Scientist: How does the starting nanobody sit on its target, 5-carboxymethyl-2-hydroxymuconate isomerase from Bacteroidota?

The target is: MPHITLECSNNIEADFKAIFQTLADELVATGHIPRLGVKCRAVPSSDHFIIDGNPDYKMVNLLIRLREGRSLEVRKELSEIGMKVLQKYFEKEINAKEIILSTEIKELIVGLDLTKNAVR

The starting design is: QVQLVESGGGLVQAGGSLRLSCAASGRTDETFGMAWFRRAPGKEREFVAAIDFDSGGLYYTDSVKGRFTISRDHAKNTVSLQMNSLRPEDTAVYYCAASFSEYLNDEKFDSWGQGTRVTVSA

Modelled complex:
């Protein structure tokens, strides 16, 4: 189990499948994320407001929801990997000074998350 | 699709220590966790310890708490069981197991090693 969600403004243009593949590979390589639990999605906002409402401004927030039990140090590592991947794929928007990137880790309480993984 | 090979078993005197290792190969990044089980002569196989790769949680049967430590070296695809303060009742064949189930406590283990024998003499 992790749920990996990119919440973004609707003016984002990106190869989301490429971003998800890179995220999955790098997160799984840490040994703290099981590949069979990886679930990624992109969720564009219908509306957004950034700073003063300039329509050229963009945002991408990476939310990683995972079961509790990993140390703070592990969660920091996963968040930093997420940020490095976002910076790689949104370098042009960063250089144009038109984007806010963020990452966050949310823990799911053991016993309160239920998943039937019937993919394999 | 995950192959498991145990090592590190042997003969040890009571109060001594052993370290078991389980080397995993194949689709190792697709497992949700690994566990150690043991079978004493004339008894059913029983759970000893587990590590949950999804949460990092560690689980132990009551009789080994404080004496045994399960750990993982992801880079080497190895899970180890450090066994301290060994007792004659710890004598058993120890088996490594791996699970593709998202809930390690669902008792489903899909791959098993051949076992390594541990004998603890009085």
């Amino acid at each position: 189990m992790p749920h990996i969600t990119l919440e973004c403004s609707n003016n984002i243009e990106a190869d989301f499948k490429a971003i998800f593949q890179t995220l999955a590979d790098e997160l799984v390589a840490t040994g703290h994320i099981p590949r069979l639990g990886v679930k990624c999605r992109a969720v564009p906002s219908s509306d957004h407001f950034i700073i003063d409402g300039n329509p050229d401004y963009k945002m991408v927030n990476l939310l990683i929801r995972l079961r509790e039990g990993r140390s703070l140090e592990v969660r920091k590592e996963l968040s930093e990997i997420g940020m490095k991947v976002l910076q790689k794929y949104f370098e042009k928007e960063i250089n144009a000074k038109e984007i806010i990137l963020s990452t966050e880790i949310k823990e799911l309480i053991v016993g309160l998350d239920l998943t039937k993984n019937a993919v394999r | 699709q995950v192959q498991l090979v145990e090592s590190g078993g042997g003969l040890v005197q009571a109060g001594g220590s052993l370290r078991l290792s389980c080397a995993a190969s194949g689709r190792t990044d697709e497992t949700f966790g690994m566990a150690w089980f043991r079978r004493a002569p004339g008894k059913e196989r029983e759970f000893v310890a587990a590590i949950d790769f999804d949460s990092g949680g560690l689980y132990y049967t009551d009789s080994v708490k404080g004496r045994f430590t399960i750990s993982r070296d992801h880079a080497k695809n190895t899970v180890s069981l450090q066994m301290n303060s060994l007792r004659p009742e710890d004598t058993a064949v120890y088996y490594c197991a791996a699970s593709f189930s998202e809930y390690l406590n669902d008792e489903k283990f899909d791959s098993w090693g051949q076992g390594t024998r541990v004998t603890v003499s009085a």

Colleague: Every structure and outcome here is computed, and none is measured. Numbering runs sequentially along each chain, without an antibody scheme.

The binder's CDR1 lies against target Pro34, Arg35 and Leu36, with binder Asp29 forming a salt bridge to Arg35. CDR2 reaches target Met1, Arg67 and Arg70, while CDR3 meets target Leu36, Arg67 and the loop around Thr115. Framework residues Arg72 and His74 rest against target Gly31.

Scientist: What does the binder mutation Tyr103Ile do?

Colleague: This CDR3 tyrosine lies against target Arg67, Leu114 and Thr115, hydrogen bonding to Arg67 and the backbones of Asp113 and Thr115. The candidate ranks worse than the start. It has no reliable pose, but isoleucine's inability to make side-chain hydrogen bonds may matter.

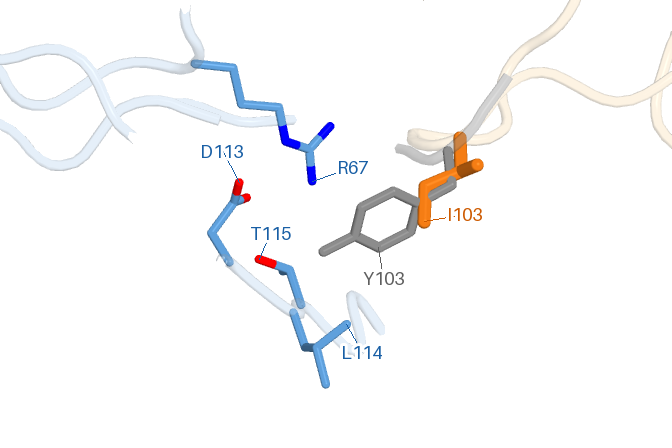
Tyr103Ile is shown with the old side chain gray, the new one orange, and target Arg67, Asp113, Leu114 and Thr115 blue. Only one of the repeated predictions is pictured each time, with dashes for its possible hydrogen bonds; the text follows the consensus of the predictions, so the two can differ.

Scientist: And Tyr103Glu, replacing the same tyrosine?

Colleague: That is a better predicted binder and becomes the best design so far. Glu103 trades the tyrosine's contacts for packing and a salt bridge with target Lys116. Binder Leu104 now meets target Arg67, though binder Glu102 loses its salt bridge there. A negative charge probably suits the nearby lysine.

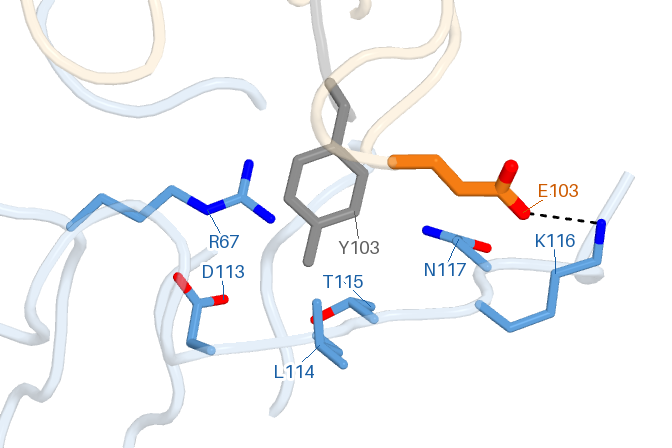
Tyr103Glu is shown with target Arg67 and Asp113 through Asn117.

Scientist: With Glu103 kept, what about Ser55Asp?

Colleague: Ser55 in CDR2 shares a backbone-to-backbone hydrogen bond with target Arg70. The mutation is computed to be strongly unfavorable, and the binder cannot be placed with confidence. The added charge might be repelled by target Glu68 or binder Asp54.

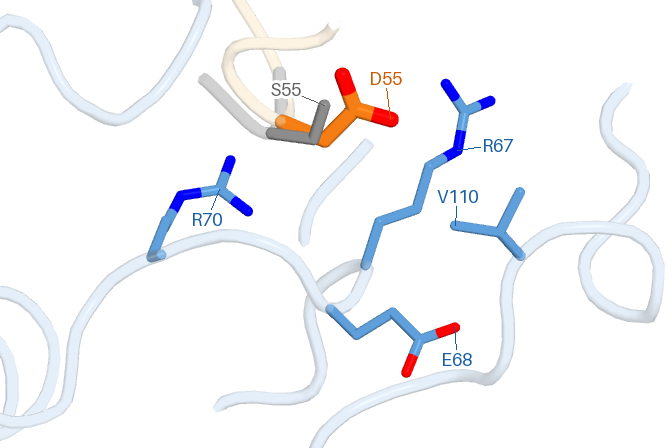
Ser55Asp is shown near target Arg67, Glu68 and Arg70.

Scientist: How does Asp54Ser fare next door?

Colleague: Asp54 forms salt bridges with target Arg67 and Arg70, hydrogen bonds to the Met1 backbone and touches Pro34. With serine, the design ranks far worse. No dependable pose emerges, but a neutral hydroxyl is probably a poor substitute for a carboxylate between arginines.

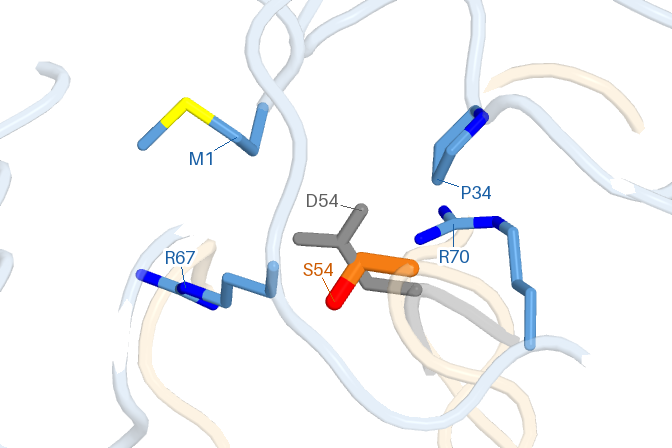
Asp54Ser is shown with target Met1, Pro34, Arg67 and Arg70.

Scientist: What happens with Ser55Gly?

Colleague: This again replaces the serine bonded to the backbone of target Arg70. The candidate is predicted to bind more tightly, so Gly55 joins Glu103 in the best design so far. Glycine only grazes target Glu68, Gly69 and Arg70, and both the backbone bonds to Arg70 and the salt bridge to target Lys116 disappear. The contacts don't explain the gain, though glycine may let the loop turn with less strain.

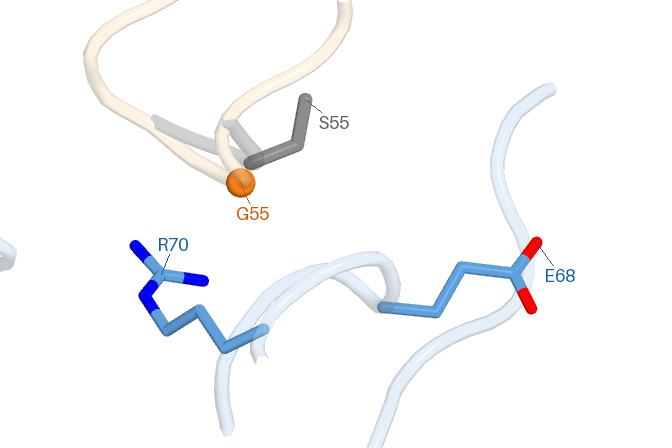
Ser55Gly is shown beside target Glu68 and Arg70.

Scientist: What about Phe32Met together with Asp54Glu?

Colleague: Phe32 in CDR1 covers target Pro34, Leu36 and Gly37, while Asp54 still pairs with target Arg67 and Arg70. This is a much poorer predicted binder. Met32 keeps target Pro34 and Leu36 but loses Gly37. Glu54 keeps the salt bridge to target Arg70, while binder Asp52 takes over the one to Arg67. The missing ring or the longer acid could be responsible, and their effects can't be separated.

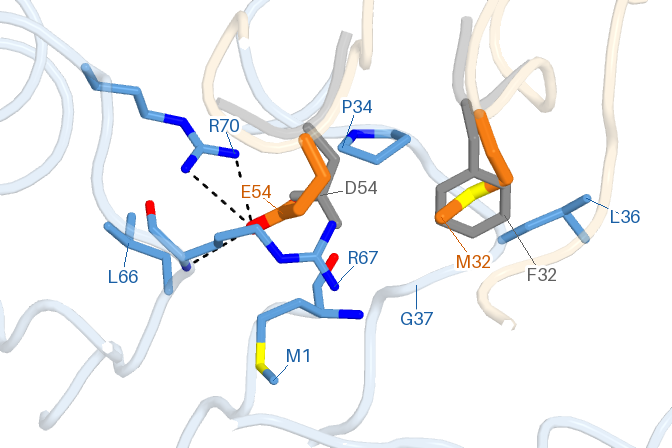
Phe32Met and Asp54Glu are shown with target Pro34, Leu36, Gly37, Arg67 and Arg70.

Scientist: And Asp54Val alone?

Colleague: It replaces the same arginine-paired aspartate, and it ranks far worse, with no trustworthy pose. Since polar serine and nonpolar valine both fare badly, the missing charge is the likely cause.

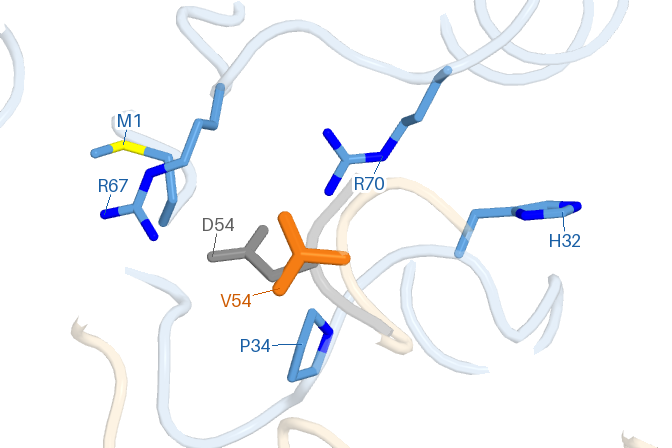
Asp54Val is shown among target Met1, His32, Pro34, Arg67 and Arg70.

Scientist: What does Thr31Val do in CDR1?

Colleague: Binder Thr31 only brushes target Pro34. The candidate ranks about the same, so threonine stays. Valine is similar in size and makes equally faint contact, suggesting the hydroxyl matters little. Binder Glu103 regains its salt bridge to target Lys116 without a net benefit.

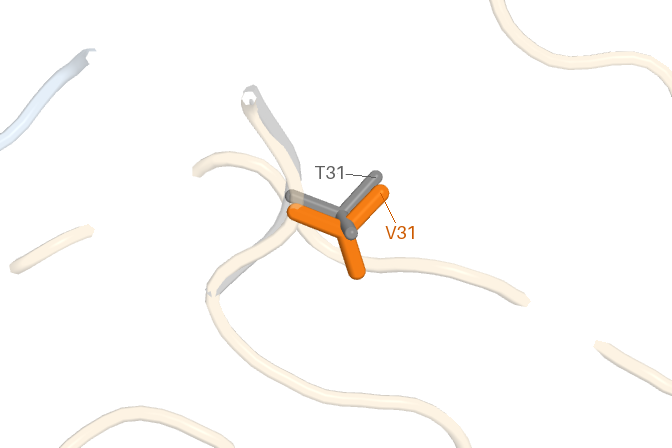
Thr31Val is shown with no target residue close enough to be drawn.

Scientist: How about Glu30Asp?

Colleague: Binder Glu30 rests on target Leu36 and forms a salt bridge with Arg120. The shortened version is predicted to bind more weakly. Asp30 keeps the salt bridge, but both it and binder Phe100 lose their packing against target Leu36. Glutamate's extra methylene seems to allow packing and charge pairing at once.

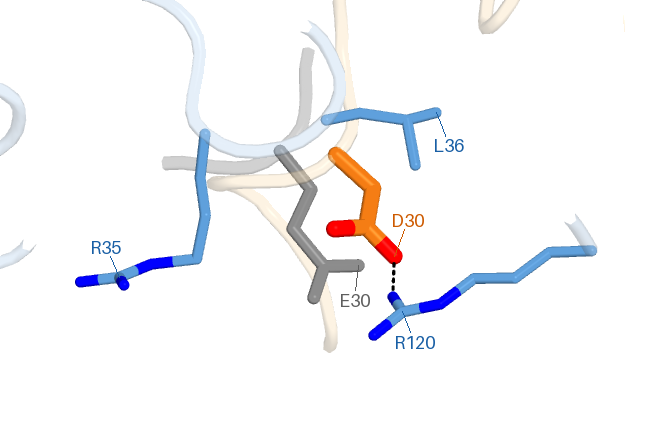
Glu30Asp is shown with target Arg35, Leu36 and Arg120.

Scientist: What if Phe32Asp is combined with Asp54Gly?

Colleague: These replace the ring over target Pro34 and Leu36 and the acid between target Arg67 and Arg70. The pair is computed to be highly unfavorable, and its placement is uncertain. Losing Asp54 could be enough, judging by the single mutations, so the effect of Asp32 is unknown.

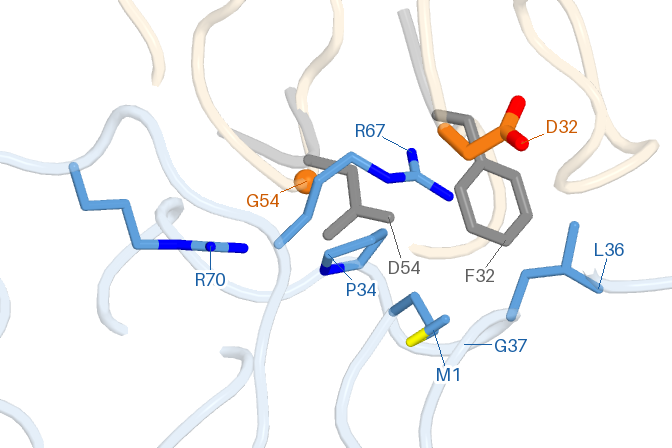
Phe32Asp and Asp54Gly are shown with target Pro34, Leu36, Arg67 and Arg70.

Scientist: Back in CDR3, how does Glu102Tyr do?

Colleague: Glu102 forms a salt bridge with target Lys39, lies against Thr115 and Asn117, and hydrogen bonds with Met1, Arg67 and Asn117. Tyrosine makes a far poorer predicted binder. There is no credible pose to inspect, but a bulky neutral ring probably cannot sustain that polar network.

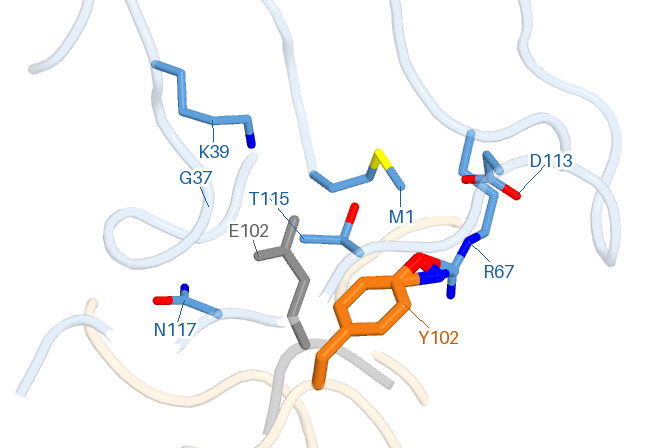
Glu102Tyr is shown with target Met1, Lys39, Arg67, Thr115 and Asn117.

Scientist: And Gly33Asn with Gly57Arg?

Colleague: These glycines, in CDR1 and CDR2 respectively, make no lasting contact with the target. The candidate ranks much worse and has no settled pose. Larger side chains might distort the loops, or the arginine might be repelled by target Arg67, but neither mutation can be singled out.

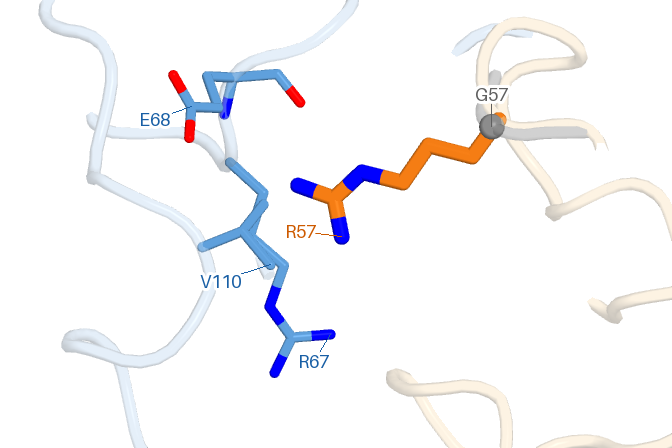
Gly57Arg is shown near target Arg67, Glu68 and Val110, with the variant laid onto the earlier design's pose.

Scientist: What comes of Thr31Asp?

Colleague: This replaces the threonine that skims target Pro34, and the design is predicted to bind far more weakly. Its pose is unresolved. Since valine is tolerated, the added charge is the likelier problem, perhaps because binder Asp29 and Glu30 are already acidic.

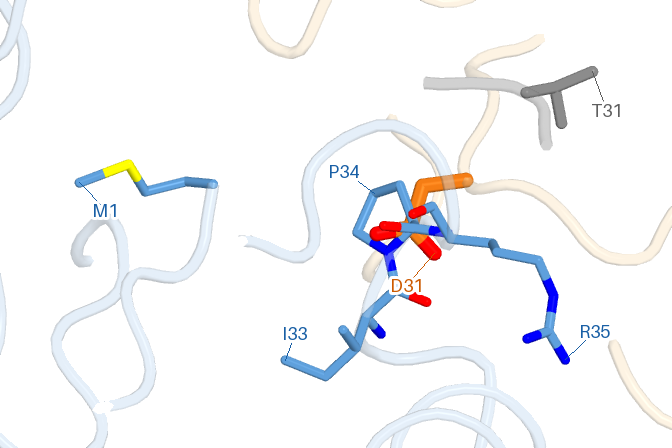
Thr31Asp is shown near target Met1, Ile33, Pro34 and Arg35, with the variant laid onto the earlier design's pose.

Scientist: What about Phe100Glu?

Colleague: Phe100 in CDR3 leans on target Leu36. The mutation is computed to be unfavorable. Glu100 hardly reaches that leucine, and although binder Glu103 pairs with target Lys116 again, the lost nonpolar packing apparently counts for more.

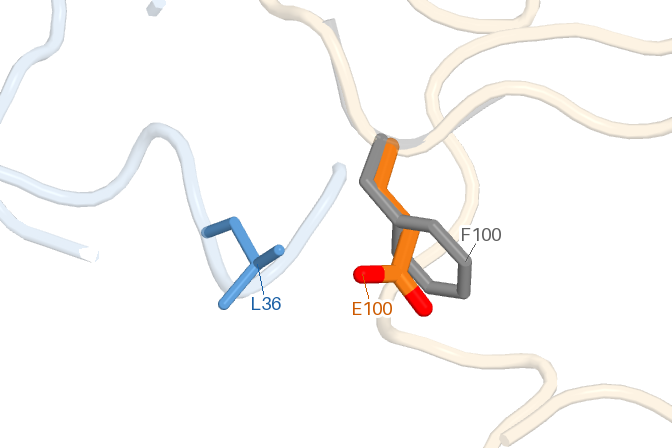
Phe100Glu is shown beside target Leu36.

Scientist: How do Thr31Met and Glu103Asp fare together?

Colleague: In the best design so far, Thr31 has only glancing contact with target Pro34, and Glu103 hydrogen bonds to the backbone of target Thr115. The candidate ranks better, and both mutations are kept. Met31 still scarcely meets target Pro34, while Asp103 sits against target Lys116 and forms a salt bridge. The shorter acid may suit that lysine, but neither mutation appears alone, so the gain belongs to the pair.

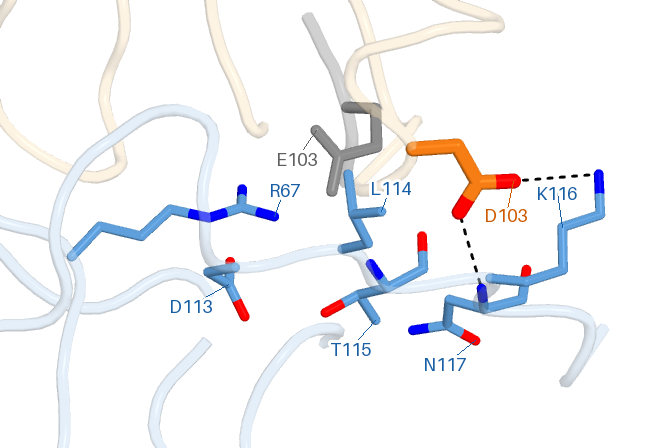
Glu103Asp is shown with target Arg67 and Asp113 through Asn117.

Scientist: On that design, what does Glu30Gln do?

Colleague: Glu30 still touches target Leu36 and pairs with Arg120. Glutamine gives a poorer predicted binder, so glutamate stays. Gln30 keeps the packing but loses the salt bridge, the reverse of Asp30. Together they suggest that both length and charge matter here.

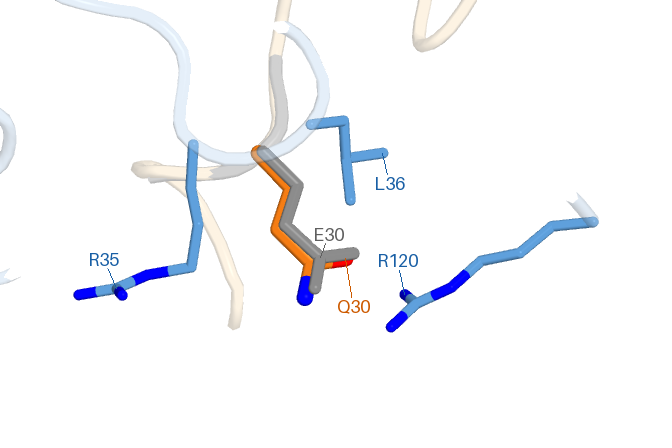
Glu30Gln is shown with target Arg35, Leu36 and Arg120.

Scientist: Which design is best overall?

Colleague: The one carrying Thr31Met, Ser55Gly and Tyr103Asp relative to the start. It ranks far better than the starting design, and its predicted interface is moderately confident.

Its sequence is: QVQLVESGGGLVQAGGSLRLSCAASGRTDEMFGMAWFRRAPGKEREFVAAIDFDGGGLYYTDSVKGRFTISRDHAKNTVSLQMNSLRPEDTAVYYCAASFSEDLNDEKFDSWGQGTRVTVSA

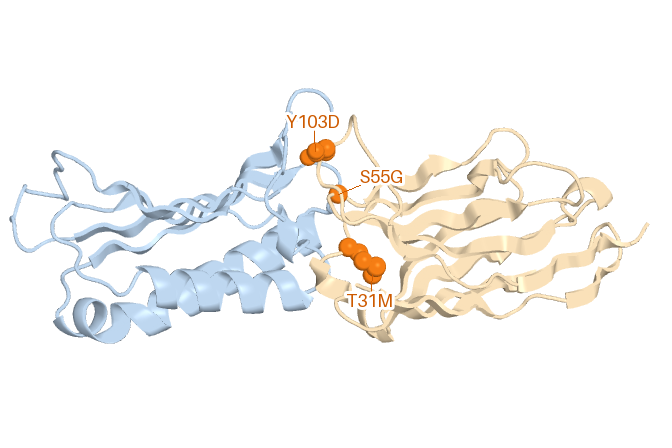
The whole final complex is shown with the target pale blue, the binder pale orange and the side chains that differ from the start as orange spheres.

Scientist: So what does this target want from a binder?

Colleague: The predictions favor well-placed acids facing the target's basic side chains. The strongest cases are binder Asp54, between target Arg67 and Arg70, and binder Glu102, at target Lys39. Binder position 30 does best as glutamate, reaching both target Leu36 and Arg120, and position 103 as an acid near target Lys116. Binder Asp29 and Asp106 also pair with target Arg35 and Lys116 respectively, though no candidate tests them.

Around target Pro34 and Leu36, the predictions favor nonpolar cover from binder Phe100 and probably Phe32, which only changes alongside Asp54. They also favor glycine at binder position 55 and an uncharged residue at 31. They disfavor neutral replacements for the binder's acids at 30, 54 and 102, and enlarging its Gly33 and Gly57 together. Even against this basic surface, extra acids at binder positions 31, 55 and 100 are predicted to weaken binding.